A nanobody against a Rufibacter tibetensis restriction endonuclease

The surface this nanobody covers is a short helix and its neighbouring loops, where nonpolar side chains lie among charged ones. It belongs to a restriction endonuclease from Rufibacter tibetensis, possibly just one domain of the enzyme. All structures and changes in binding described here come from computation, not from experiments.

Target sequence: MAKRIRKKEESADPVCALCEREVGFTTLHHLVPREEGGKHGPTAPLCQPCHSTIHLTFTNKELAVLYNSIPALREAEELQKYLHWVRTKRLDKITNRRGKRK

Starting nanobody: QVQLVESGGGLVQAGGSLRLSCTASGRTSNIIAMAWFRQAPGKEREFLATVRFRTGKTYYMDSVKGRFTISRDKGKNTVYLQMDSLKPEDTAVYYCTAWVTRRGIESYWGQGTQVTVSS

A model of the two together, with the target as the first chain:
Amino acid sequence: MAKRIRKKEESADPVCALCEREVGFTTLHHLVPREEGGKHGPTAPLCQPCHSTIHLTFTNKELAVLYNSIPALREAEELQKYLHWVRTKRLDKITNRRGKRK
Amino acid sequence: QVQLVESGGGLVQAGGSLRLSCTASGRTSNIIAMAWFRQAPGKEREFLATVRFRTGKTYYMDSVKGRFTISRDKGKNTVYLQMDSLKPEDTAVYYCTAWVTRRGIESYWGQGTQVTVSS
């Protein structure tokens, strides 16, 4: 059993569709959440911080009705602080794992 | 506060068409989008389609794409749902929703209008 599935090991790092950083790993975000019927709809690759943040910020209905595209998500007032932070501060994964702040 | 009134529901035979309307009143100046949901008996409420009010940009769930058309009239604060090629499984209460921004996102829901599609 693999200890961890490596998604991309070479050439170009994937780019998060929301924050636009080159990252080591993305997962696919259903632009309309599965809970609102989006299981077979379009997806976008997001880094884990962006993927988690949009679901912590918006309800499934808000995502379906208002933020069903990446441009709409990028323009959301509720995400501007986060997006500024993630782009200007390199998340030190070691720091986060060892000294998580509340 | 936003009040929503749906109209246009009724009984129609399979293959037929209906046009739903929903008019927003009250504090309507900050409507971002209006949308339609439906709820069939014994099922969860289902998102169908949305339209951005400023741009007219639309989004449709696959279950209705090609059969339903959402549109809006900004001057009347009204959203429409043109439903064509209706099937018995489209039988549901249809809800209009309006999404506004003031100090955050607020949603408002109409009382619903019944659509019944007989086979």

Residues are numbered sequentially along each chain, not by an antibody scheme. Every swap is in the nanobody, and each trial is made from and compared with the running best, initially the starting design.

What follows from Y59F in CDR2? Predicted affinity increases. The tyrosine lies against target V32 and N68, and phenylalanine keeps the same neighbours. The contacts do not explain the gain, though shedding a hydroxyl may make the ring easier to bury beside a valine. Y59F enters the running best.

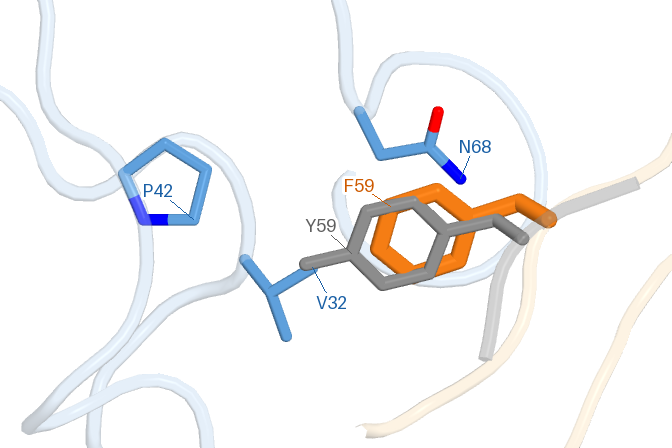
Y59F beside target V32, P42 and N68, with the old side chain gray, the new one orange and target residues blue. The close-ups each come from a single predicted structure, whose polar contacts are dashed; a bond that most other predictions lack is treated as absent in the text.

How does the design fare with I32N in CDR1, T50K in CDR2 and T101S in CDR3? The set is predicted to be severely damaging, and no reliable complex emerges. Nanobody I32 had rested on target L66, T50 had touched target V65 and hydrogen-bonded to its backbone, and T101 had no consistent partner. A polar amide by the leucine or a long, charged lysine by the valine could each be costly, but their effects cannot be separated. The running best stands.

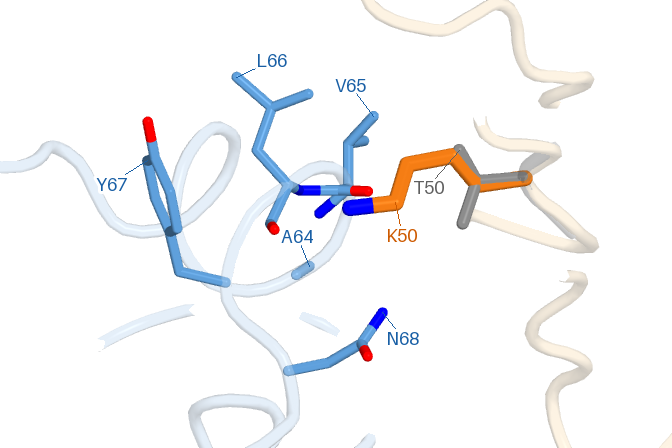
T50K overlaid on the earlier pose, with target A64, V65, L66, Y67 and N68.

What happens with A35G in CDR1 and F59L? Predicted affinity decreases sharply, and the nanobody's placement becomes uncertain. Glycine removes the methyl group that met target V65, while leucine replaces the flat ring against target V32 and N68. Either could leave the interface less well filled. Neither is kept.

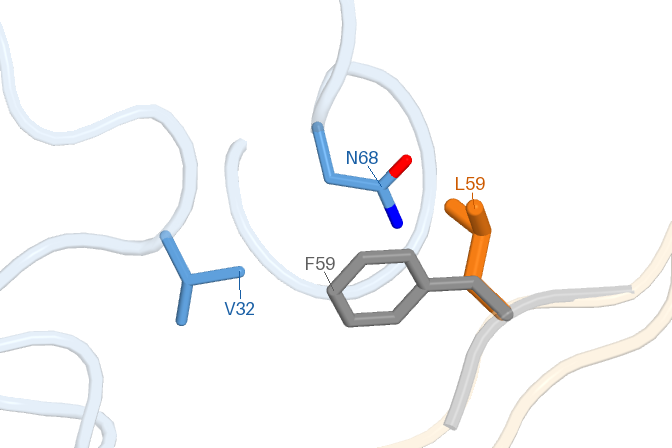
F59L overlaid on the earlier pose, with target V32 and N68.

What is the effect of R52Q in CDR2? This swap alone is predicted to be highly damaging. The arginine had leaned on target L66 and hydrogen-bonded to its backbone. Glutamine is shorter and uncharged, but with no trustworthy pose to inspect, the cause of so large a drop is unclear. R52 stays.

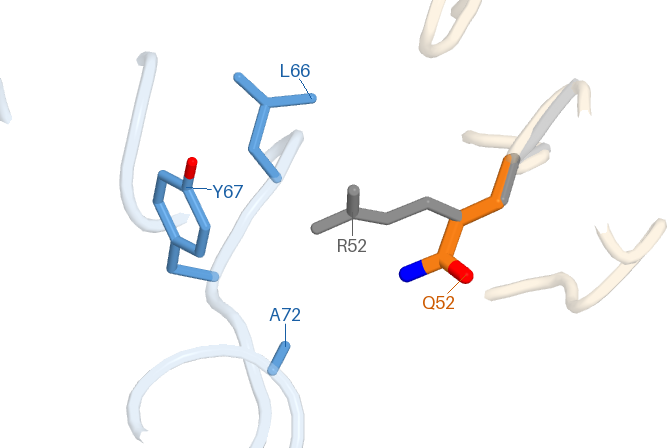
R52Q overlaid on the earlier pose, with target L66, Y67 and A72.

And R52N, at the same position? It is predicted to be tolerated, with about the same affinity. Asparagine makes no lasting contact with the target, so the arginine's hold on L66 appears dispensable here. The contacts do not explain why two similar amides fare so differently. The running best is unchanged.

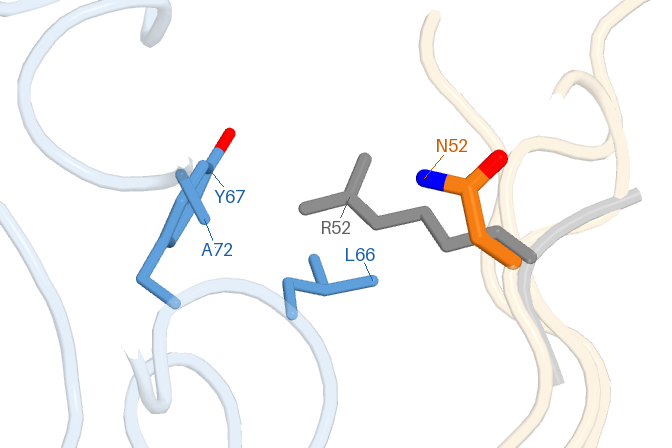
R52N near target L66, Y67 and A72.

What comes of pairing T50N with R52H? Predicted affinity decreases steeply. N50 retains the hydrogen bond to the target V65 backbone and adds one to N68, but loses threonine's nonpolar contact with V65. H52 lets go of L66. Elsewhere, nanobody F47 gains target V32, while nanobody F37 and I105 lose target K61 and F58, respectively. Since R52N also gave up L66 without apparent cost, suspicion leans toward T50N, though histidine may bring its own problem. Both are discarded.

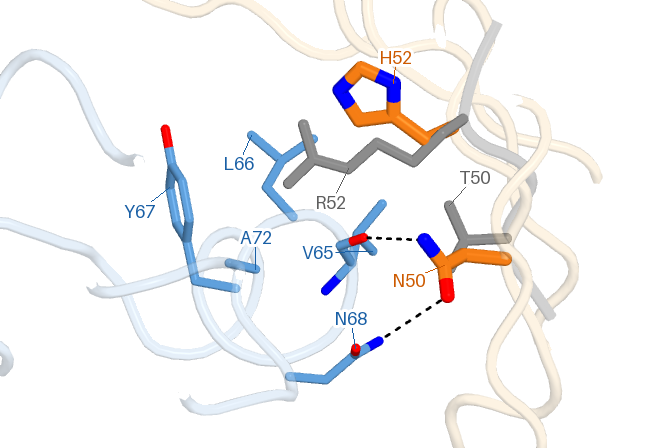
T50N and R52H with target V65, L66, Y67, N68 and A72.

Where does I105S in CDR3 lead? Predicted affinity holds roughly steady. Isoleucine touches target F58, E62, L66 and Y67, whereas serine reaches only E62 and hydrogen-bonds to it. The new bond may offset the lost nonpolar contact, or this position may contribute little. The running best keeps I105.

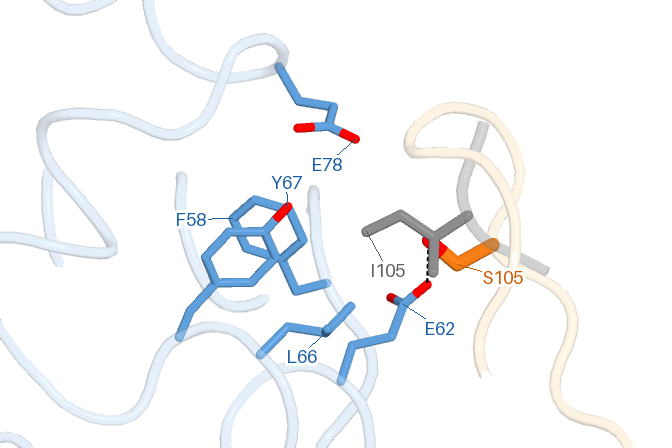
I105S among target F58, E62, L66, Y67 and E78.

What do I32L and the CDR3 swap W99F do together? They are predicted to be advantageous. L32 meets target L66 as isoleucine did, and F99 covers target K61, E62, V65 and L66 just as tryptophan did. With the partners unchanged, the gain may reflect a better shape fit to the helix, though neither swap can be credited alone. Both join Y59F in the running best.

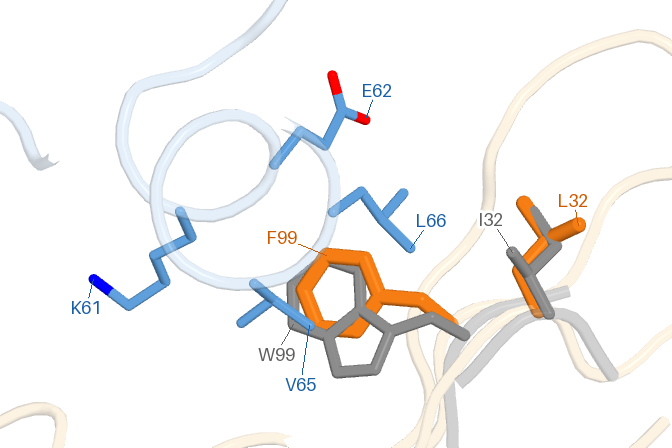
W99F and I32L against target K61, E62, V65 and L66.

How do A35Q, R52I and F59T turn out? Predicted affinity decreases greatly, and no dependable binding arrangement is found. Glutamine puts a longer, polar group where alanine met target V65. Isoleucine cannot make arginine's side-chain hydrogen bond to the L66 backbone, and threonine removes the ring beside target V32 and N68. Any of these might contribute, and none is retained.

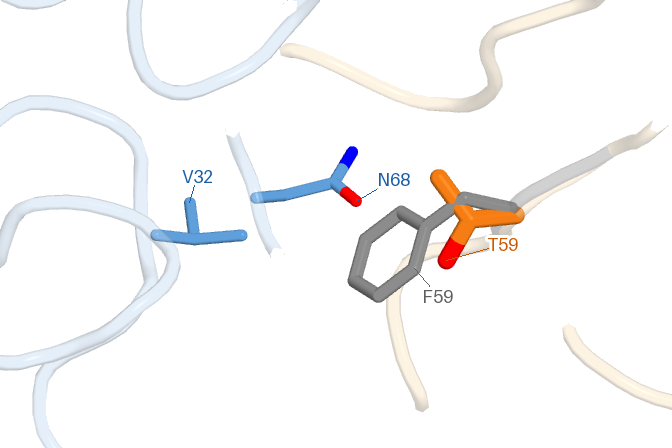
F59T overlaid on the earlier pose, with target V32 and N68.

What results from R52K, T101R and I105V? Predicted affinity increases. K52 preserves both the contact with target L66 and the hydrogen bond to its backbone. Where threonine had no regular partner, R101 forms salt bridges with target E77 and E78. The smaller V105 keeps target E62 and L66 but gives up F58 and E78, and nanobody F47 picks up target V32. The new charge pairing is the most plausible source of the gain, although it is not tested alone. All three swaps pass into the running best.

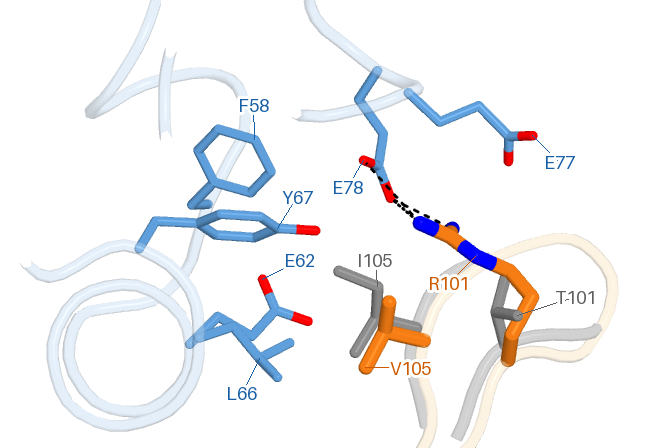
I105V and T101R with target F58, E62, L66, Y67, E77 and E78.

What about A33L in CDR1 with F99W? The pair is predicted to be very damaging. Alanine only grazed target V65 and L66, leucine presses against both, and W99 has the same partners as F99. Yet nanobody L32 loses target L66, and T50 and K52 lose their hydrogen bonds to the target backbone. The added bulk may prop the nanobody away from the helix. A33 and F99 remain.

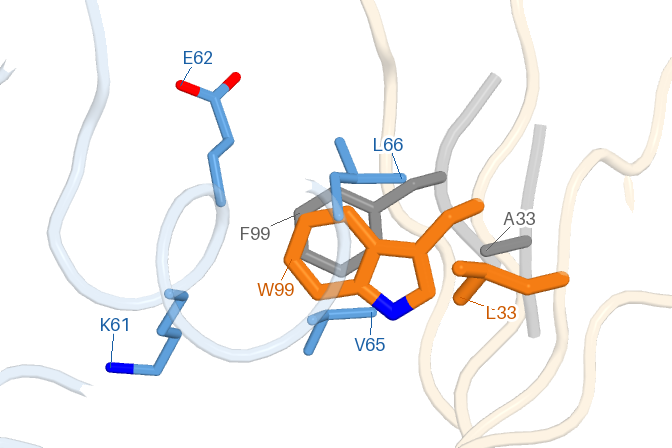
F99W and A33L against target K61, E62, V65 and L66.

How does the design respond to K52P and R101Q? Predicted affinity decreases. Proline gives up lysine's contact and hydrogen bond with target L66, and neutral glutamine loses the salt bridges to target E77 and E78. A new salt bridge between nanobody R54 and target E75 apparently does not compensate. The result fits a useful role for R101, but proline could also disturb CDR2. The running best stands.

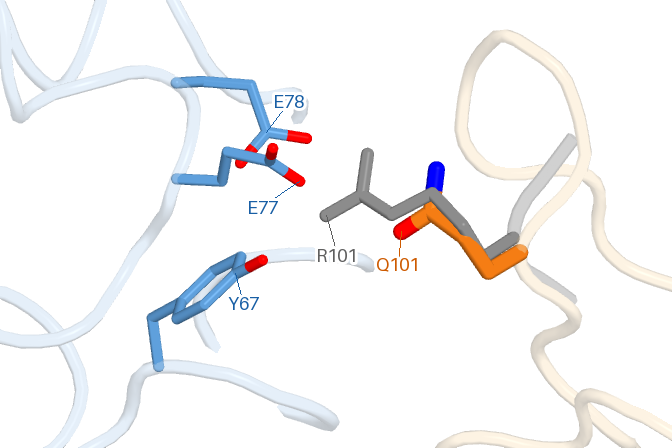
R101Q near target Y67, E77 and E78.

What is the outcome of A35Q with F99Y? A large decrease in affinity is predicted, with no credible pose. Nanobody A35 and F99 both touch target V65, and both swaps add size and polarity there, which may crowd the valine or bury groups that prefer water. A35Q has now appeared in two heavy losses, but always with other swaps. Neither change is adopted.

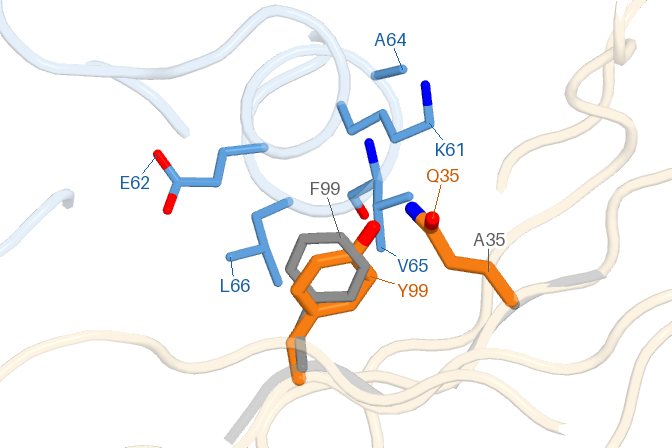
F99Y and A35Q overlaid on the earlier pose, with target K61, E62, A64, V65 and L66.

What does T50F do? On its own it is predicted to be severely damaging, leaving the pose unresolved. Threonine offers target V65 both a small nonpolar surface and a hydroxyl for its backbone. Phenylalanine lacks the hydroxyl and is probably too large. The lysine and asparagine tried earlier also lack threonine's compact, branched shape, which suggests that the combination matters. T50 stays.

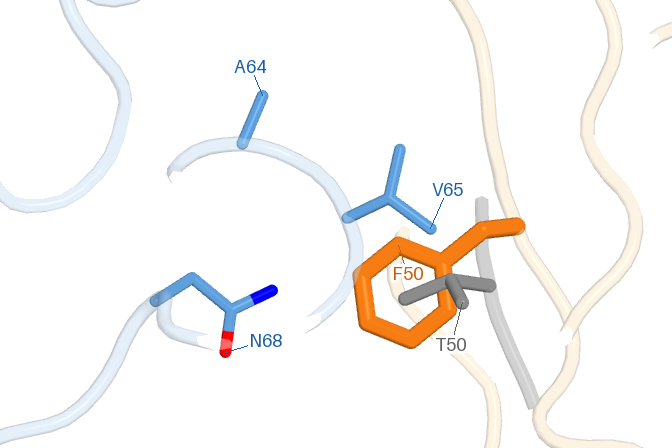
T50F beside target A64, V65 and N68.

What happens when F59Y, R101K and V105F are combined? Predicted affinity decreases by a wide margin. Y59 still meets target V32 and N68, but reverses a swap that was favourable by itself. K101 pairs with target E78 and loses E77. F105 adds target F58, Y67 and E78 to valine's partners, so touching more of the target is no guarantee of a gain. How the loss divides among the swaps is unknown, and all are set aside.

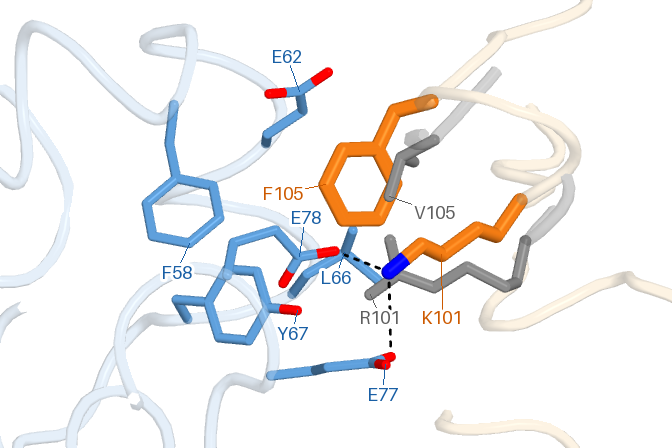
V105F and R101K with target F58, E62, L66, Y67, E77 and E78.

Where do A33D and R101L leave the design? They are predicted to be strongly damaging, and the nanobody adopts a different pose. Formerly at the edge of target V65 and L66, position 33 now hydrogen-bonds to target H84. L101 has no stable partner in place of target E77 and E78. Placing an acid beside nonpolar residues while removing the salt bridges may make the original site unattractive. Neither swap is kept.

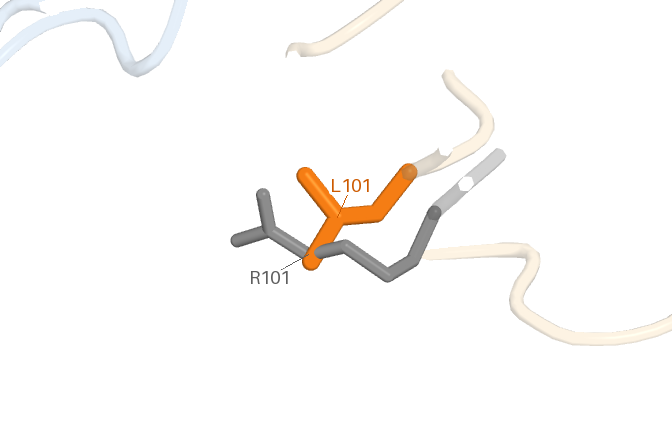
R101L with the old binder overlaid on the new pose, and no target residue near enough to draw.

The overall best design carries I32L, R52K, Y59F, W99F, T101R and I105V. Its modelled interface is confident, and its predicted affinity is far higher than that of the start.

Final nanobody: QVQLVESGGGLVQAGGSLRLSCTASGRTSNILAMAWFRQAPGKEREFLATVKFRTGKTFYMDSVKGRFTISRDKGKNTVYLQMDSLKPEDTAVYYCTAFVRRRGVESYWGQGTQVTVSS

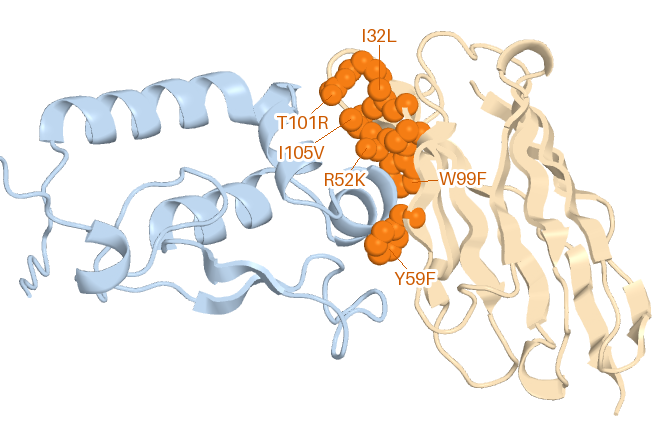
The whole final complex, with the target pale blue, the nanobody pale orange and side chains that differ from the start as orange spheres.

The predictions favour a close, mostly nonpolar fit around target V65 and L66. In the nanobody, that means small alanines at 33 and 35, leucine at 32 and phenylalanine at 99, although these were varied only in combinations. Threonine at 50 has firmer support, supplying both contact and a backbone hydrogen bond. Framework residues F37, F47, M61 and W109 complete the interface but were never varied, nor was R45, whose positive charge lies close to that of target K61.

Around this centre, the predictions favour phenylalanine at nanobody position 59 against target V32 and N68, and arginine at 101 facing target E77 and E78. Lysine or arginine at 52 reaches the target L66 backbone, though asparagine is tolerated without doing so. Position 105 accepts valine, isoleucine or serine. The changes to avoid, as modelled, are phenylalanine at 50 and glutamine at 52 and, less certainly, added bulk or charge against target V65 and L66, loss of the ring at 59 and loss of the arginine at 101.